# Redesigning a minibinder for a Bacteroidota transcriptional regulator

The target is a transcriptional regulator from Bacteroidota.

Target sequence: MDRHWNTEKLNKYLSRIDGAIMAGKYNLAVKLAHRCLKQYYASFIKLYDVPLEQLQPDNVRYMAITICRYLNSYFRKCGIPYSERRLMFISLVSNVIFIATMNLYDSRDDYLADKAMATYARENVGSIISYMMRYFS

Starting binder sequence: MFKELTELMEENEEELHIFLKKLSDEKKRKILRALDIMIKMVEEILKKAKSEEEKEEIREFIRKLRKEQEIVRSYL

Structure prediction before any mutation:
Amino acid sequence: MDRHWNTEKLNKYLSRIDGAIMAGKYNLAVKLAHRCLKQYYASFIKLYDVPLEQLQPDNVRYMAITICRYLNSYFRKCGIPYSERRLMFISLVSNVIFIATMNLYDSRDDYLADKAMATYARENVGSIISYMMRYFS
Amino acid sequence: MFKELTELMEENEEELHIFLKKLSDEKKRKILRALDIMIKMVEEILKKAKSEEEKEEIREFIRKLRKEQEIVRSYL
Repeated sequence: MDRHWNTEKLNKYLSRIDGAIMAGKYNLAVKLAHRCLKQYYASFIKLYDVPLEQLQPDNVRYMAITICRYLNSYFRKCGIPYSERRLMFISLVSNVIFIATMNLYDSRDDYLADKAMATYARENVGSIISYMMRYFS
Repeated sequence: MFKELTELMEENEEELHIFLKKLSDEKKRKILRALDIMIKMVEEILKKAKSEEEKEEIREFIRKLRKEQEIVRSYL
């Protein structure tokens, strides 16, 4: 049985992102964070049959907003308290924006990420994927 | 997309008040930093927007983010 995603795969991505940040390679760090999130979201959509209105292959923006809507609905139905939902929801919205931003620069090397952006992307991707894996194993 | 995000971000102010009153200052500051980074990213997207309708949707979303910053700051 093929594994979807696990802690080891996530930690390998996070380690590469951390290494890039420590080396001052902030564009590489955000590109790795984007790739990590993209791969996880694509895998999640397939495994849990998340409904997509119009799926275009490689349209990461559609994946991100779809997952944001799906999880918002799912956690409200599960009765998760507002305080937990709000924190997690801010992270989900941030991921949609992050993916949309990276799509503007996906085929170009002229995007200039700073340390704050790279650090935020690393923390956000790690937190949201870890959170999702707890509820969707 | 930004019209959807604006709708998703809308909350009852009473629930937001209760949430922020109980939230630690450390977490409030973390939210403020997250909102600041989000605004910076959305401003880059605004620069590349092609239509005035799209630009106005993006500006409305930025206004929602800035309003949330002000609300969060008021509880520090």

All the structures and binding effects here come from computation, not from experiment.

1. What does N12E/V42S/K48E do to the starting binder? Result: it is expected to enhance affinity, and becomes the template. Loop residue N12 has no stable partner, whereas E12 forms salt bridges with target R76 and R85 and a backbone hydrogen bond to Y82. In helix 3, E48 keeps target L104 and trades Y105 for a salt bridge with R108, while S42 gives up most of the valine's packing on I97. Pairing acids with arginines plausibly drives the gain, though no substitution is tested alone.

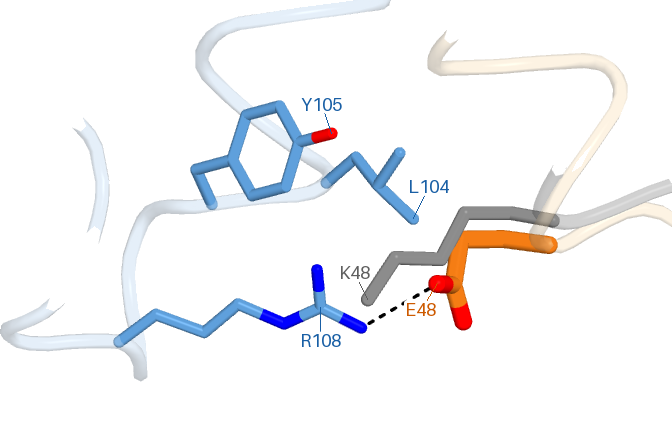
K48E beside target L104, Y105 and R108, with the old side chain in gray, the new one in orange and target residues in blue. In every panel, a dashed line is a polar contact in that particular model; some don't hold up in repeat predictions, and the text doesn't count them.

2. How does M9E/E44F compare with the template? Result: this variant is expected to reduce affinity and is set aside. In helix 1, E9 still touches target F89 and adds a salt bridge to R86. In helix 3, F44 exchanges a hydrogen bond with target Y105 for packing on T101, L104 and Y111. The contacts do not readily explain the decline, although partly burying a charge beside F89 could be costly.

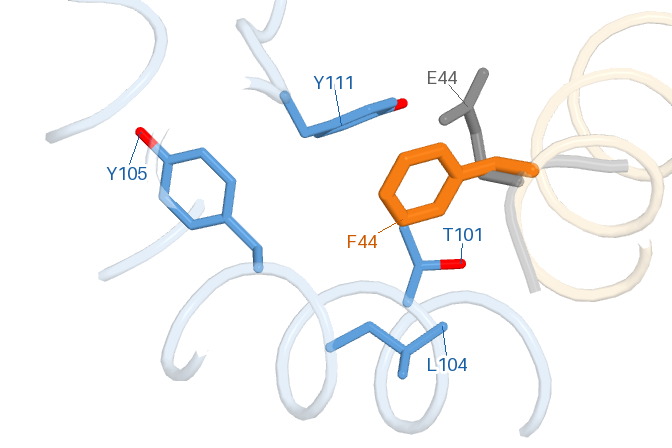
E44F with target T101, L104, Y105 and Y111.

3. What happens with L8A/E12N? Result: affinity is expected to fall sharply, so the template stays. In helix 1, A8 still reaches target F89, but with much less hydrophobic surface than leucine offers. N12 only grazes target Y82 and loses the salt bridges to R76 and R85. Either loss could account for the drop.

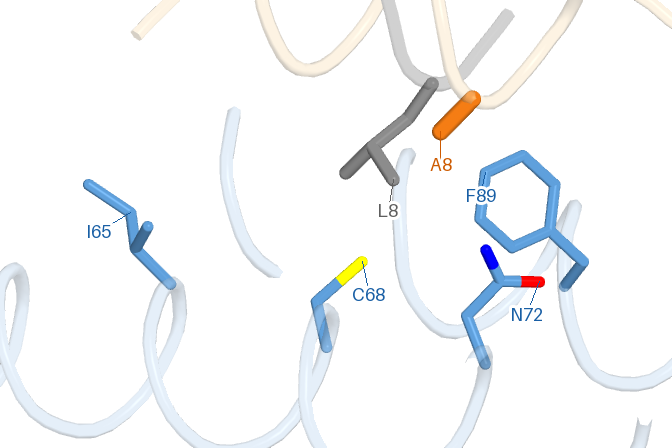
L8A with target I65, C68, N72 and F89.

4. What is the effect of L5K/L16I? Result: the pair is expected to reduce affinity greatly and is dropped. The variant cannot be placed reliably on the target, so only the old contacts offer clues. Binder L5, in helix 1, rests on target I65, V93 and V96, a greasy patch that would poorly accommodate a charged lysine. L16, in helix 2, bonds to target Y82 through its backbone, which a beta-branched isoleucine might disturb.

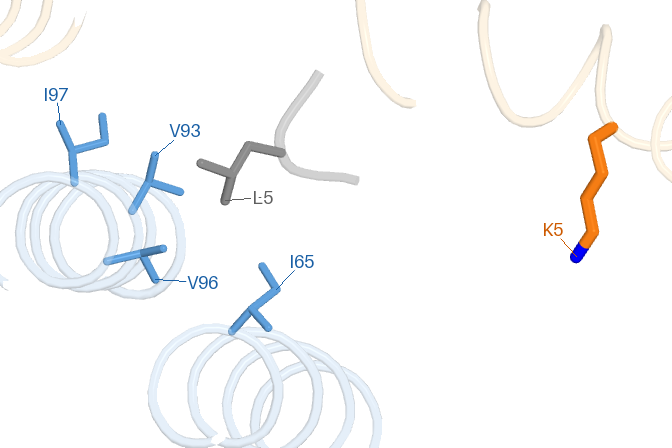
L5K laid onto the template's pose, with target I65, V93, V96 and I97.

5. How does helix 3 respond to I37F/M38K? Result: a large reduction in affinity is expected, and neither substitution is kept. Again, no dependable binding mode emerges. In the template, I37 lies against target Y120, and M38 against V93, S94 and I97. Lysine would bring a charge into that mostly nonpolar site, and phenylalanine might be too bulky for its own.

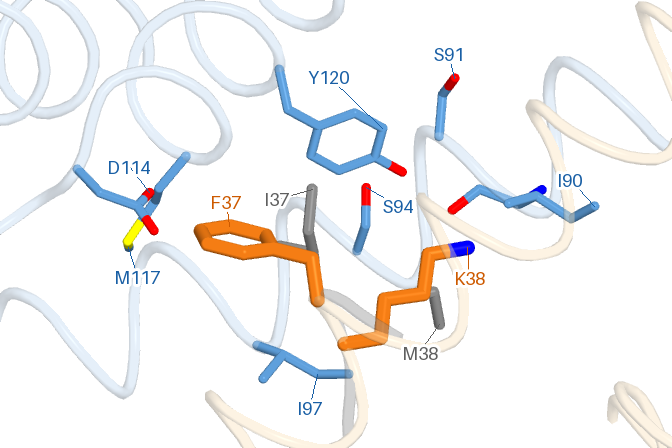
M38K and I37F laid onto the template's pose, with target I90, S91, S94, I97, D114, M117 and Y120.

6. Where does E4M/F61M leave the design? Result: it is expected to reduce affinity substantially, and the template stands. In helix 1, M4 keeps target I65 but cannot form the glutamate's salt bridge with R69. In helix 4, M61 holds target I97 but loses V93. Binder M1 also slips off target V96 and A100. A new hydrogen bond from binder E11 to target N72 apparently fails to compensate.

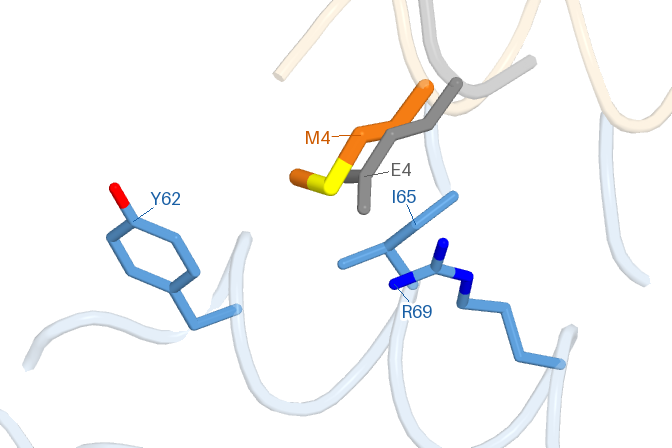
E4M with target Y62, I65 and R69.

7. What does L16F do on its own? Result: it is expected to reduce affinity, so leucine stays. F16 preserves the backbone hydrogen bond to target Y82 and adds packing on R86. These contacts leave the loss unexplained, a reminder that touching more of the target need not improve a design.

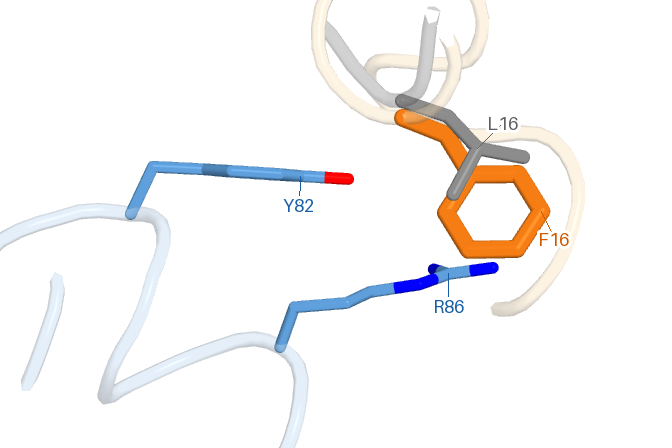
L16F with target Y82 and R86.

8. And L8M on its own? Result: this substitution is expected to enhance affinity and joins the template. Where leucine packs against target F89, methionine also reaches C68 and R69. Its longer, flexible side chain probably fits this surface better while remaining hydrophobic. Elsewhere, binder E11 gains a hydrogen bond to target N72 and binder I37 meets target M117, though binder M1 leaves target A100.

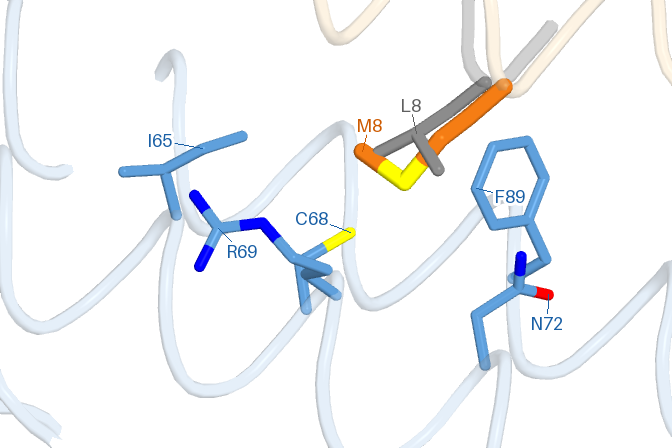
L8M with target I65, C68, R69, N72 and F89.

9. What follows from M41K? Result: affinity is expected to decrease, and methionine is retained. From helix 3, M41 nestles against target I97, F98 and M117, whereas K41 contacts T101 instead. Nearby, binder A34 loses target Y120 and binder I37 loses target M117. The charged side chain seems to avoid the hydrophobic patch, loosening its neighbours as well.

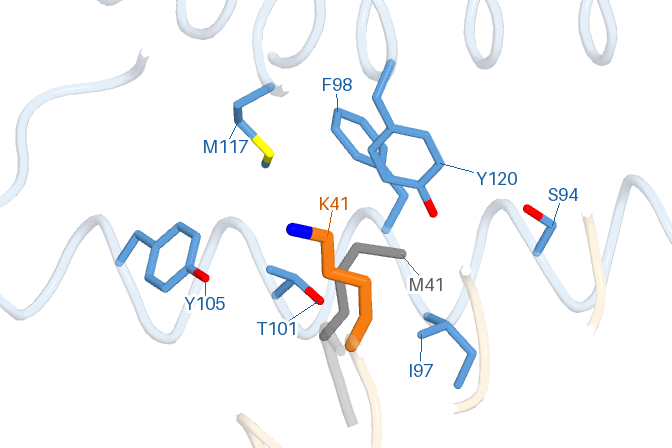
M41K with target S94, I97, F98, T101, Y105, M117 and Y120.

10. How does the combination F2W/M41K/E44L fare? Result: it is expected to reduce affinity steeply and is discarded. Neither phenylalanine nor tryptophan at position 2, in helix 1, engages the target consistently. K41 again abandons target I97, F98 and M117, this time for Y120. L44 settles against target L104, which E44 only brushes. M41K is already unfavourable alone, but the contacts do not reveal why this drop is larger.

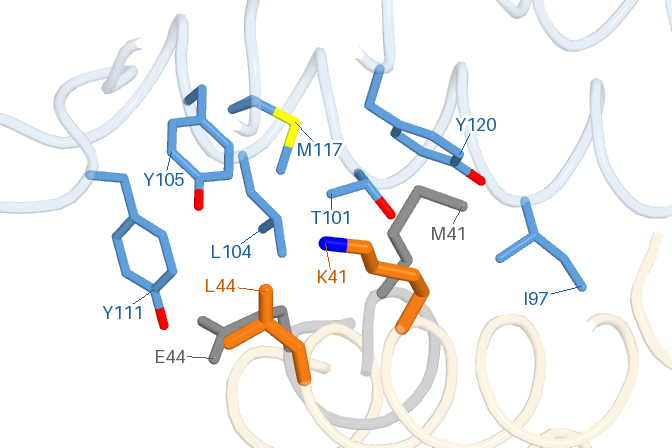
M41K and E44L with target I97, T101, L104, Y105, Y111, M117 and Y120.

11. What about E12R/S42V? Result: a major loss of affinity is expected, leaving the template unchanged. R12 puts a positive charge beside target R76 and R85, where glutamate forms salt bridges. V42 restores the starting binder's packing on target I97. Charge repulsion is the likelier culprit, and it supports the idea that E12 helps in the first variant.

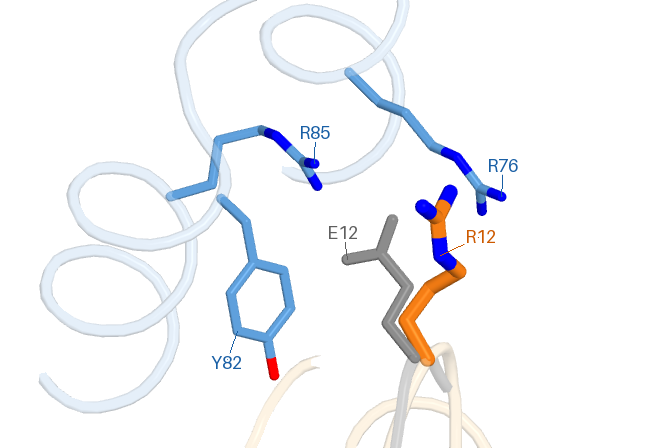
E12R with target R76, Y82 and R85.

12. What comes of M8L/S24T/E44Q? Result: the variant is expected to reduce affinity and is not adopted. L8 touches target R69 and F89 but no longer reaches C68. Loop residue 24 stays clear of the target, and Q44 skims target L104 and Y105 much as glutamate does. Reverting position 8 is the most plausible cause, given the predicted benefit of L8M alone.

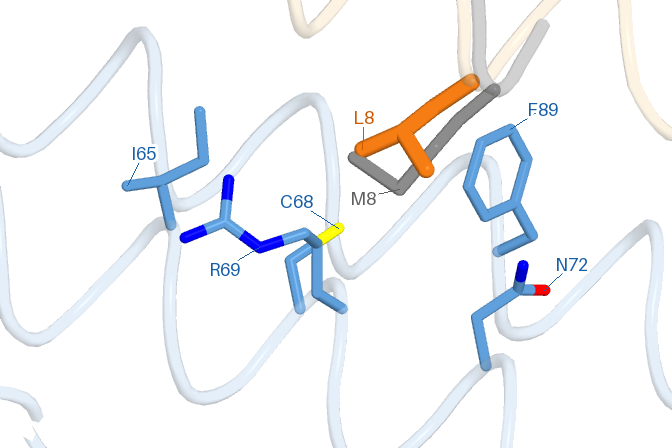
M8L with target I65, C68, R69, N72 and F89.

13. What does I31Y/E44L do in helix 3? Result: it is expected to enhance affinity, and both substitutions enter the template. Y31 keeps the isoleucine's packing on target L87 and I90 and adds a hydrogen bond to R86, so tyrosine seems suited to this boundary between nonpolar and charged surface. L44 replaces a glancing contact with packing on target T101 and Y105 and a backbone hydrogen bond to Y105. Binder M9 also gains target I90, and binder L16 engages target Y82 and R86. The credit cannot be divided between the substitutions.

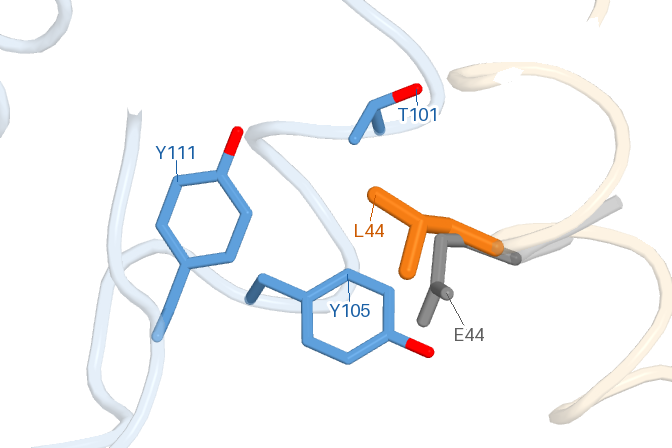
E44L with target T101, Y105 and Y111.

14. What is the outcome of L5A/E12G? Result: affinity is expected to drop markedly, so both are rejected. A5 retains target V93 but falls short of I65. G12 has no side chain to pair with target R76 and R85, and its flexibility may unsettle the loop. Binder L16 also loses target Y82 and R86, and binder Y31 loses target L87, suggesting that the disruption spreads.

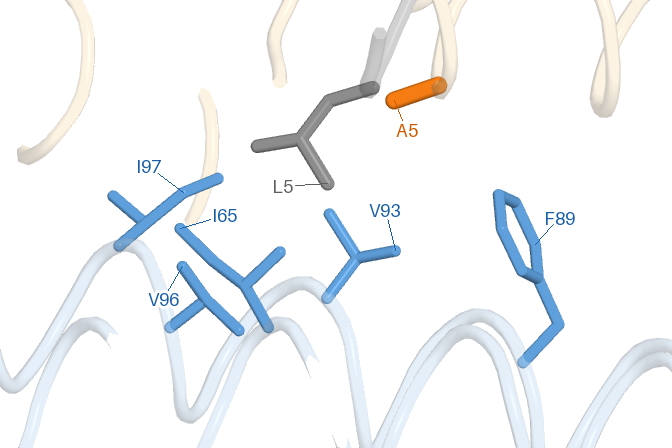
L5A with target I65, F89, V93, V96 and I97.

15. How does M9N/E15D/F61Y perform? Result: it is expected to reduce affinity severely and goes no further. With no trustworthy bound structure, any explanation is tentative. In the template, M9 covers target F89 and I90, E15 in helix 2 leans on Y82, and F61 covers V93 and I97. Asparagine and the tyrosine hydroxyl would add polarity at hydrophobic sites, while aspartate would shorten the reach toward Y82.

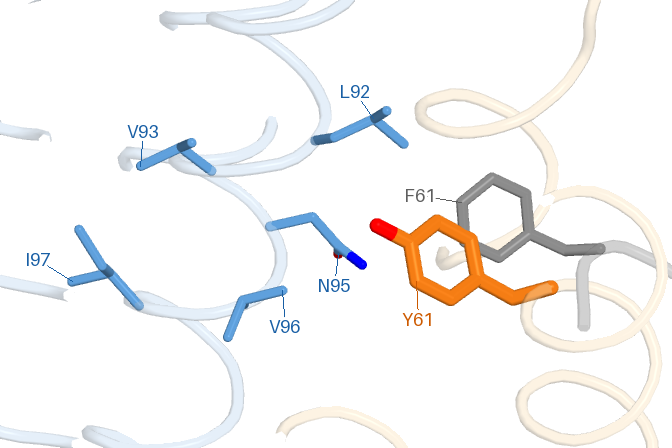
F61Y with target L92, V93, N95, V96 and I97.

16. What does F19Q/S42A change? Result: the pair is expected to reduce affinity, and the template is kept. In helix 2, F19 spreads across target Y82, S83, R86 and L87, of which Q19 retains only Y82. Binder E11 also loses its salt bridge with target R76. A42 makes as little contact with target I97 as serine does, so the missing aromatic ring probably matters more.

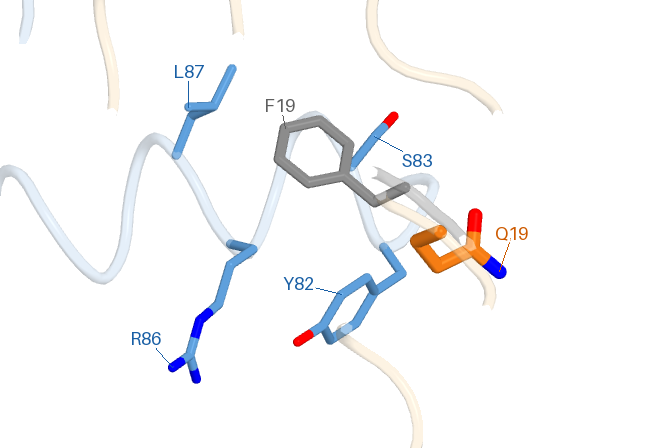
F19Q with target Y82, S83, R86 and L87.

The best design is variant 13, which carries L8M/N12E/I31Y/V42S/E44L/K48E relative to the start. It is expected to enhance affinity greatly over the starting binder, and its interface is predicted with confidence.

Final binder sequence: MFKELTEMMEEEEEELHIFLKKLSDEKKRKYLRALDIMIKMSELILKEAKSEEEKEEIREFIRKLRKEQEIVRSYL

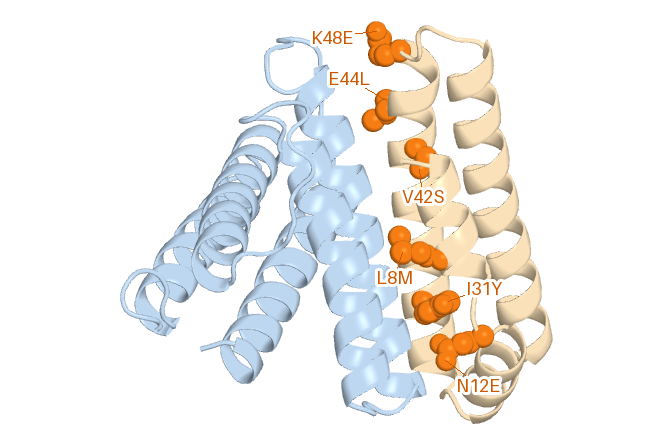
The whole final complex, with the target in pale blue, the binder in pale orange and side chains that differ from the start as orange spheres.

What does this target want from a binder? The predictions favor a hydrophobic core over target I65, F89, I90, V93, I97 and F98, supplied by binder L5, M8, M9, M38, M41 and F61. The clearest preferences, from single substitutions, are methionine over leucine at binder position 8, methionine over lysine at 41, and leucine over phenylalanine at 16. Aromatic binder residues F19 and Y31 suit the surface around target R86 and L87, while binder L44 and I45 extend the packing toward target T101, L104 and Y105.

Around that core, the predictions favor acids facing the target's arginines: binder E4 with target R69, E11 with R76, E12 with R76 and R85, E48 with R108, and E68 with R86. Position 12 has the most support, since every variant that removes its glutamate has much lower predicted affinity, although each carries another substitution too.

They disfavor a positive charge at binder position 12, lysine at 5, 38 or 41, alanine at 5 or 8, and polar replacements at 9 or 19. Apart from M41K, these warnings rest on combined substitutions, so they are best read as a pattern: keep the core filled and nonpolar, and place negative charges at its edges.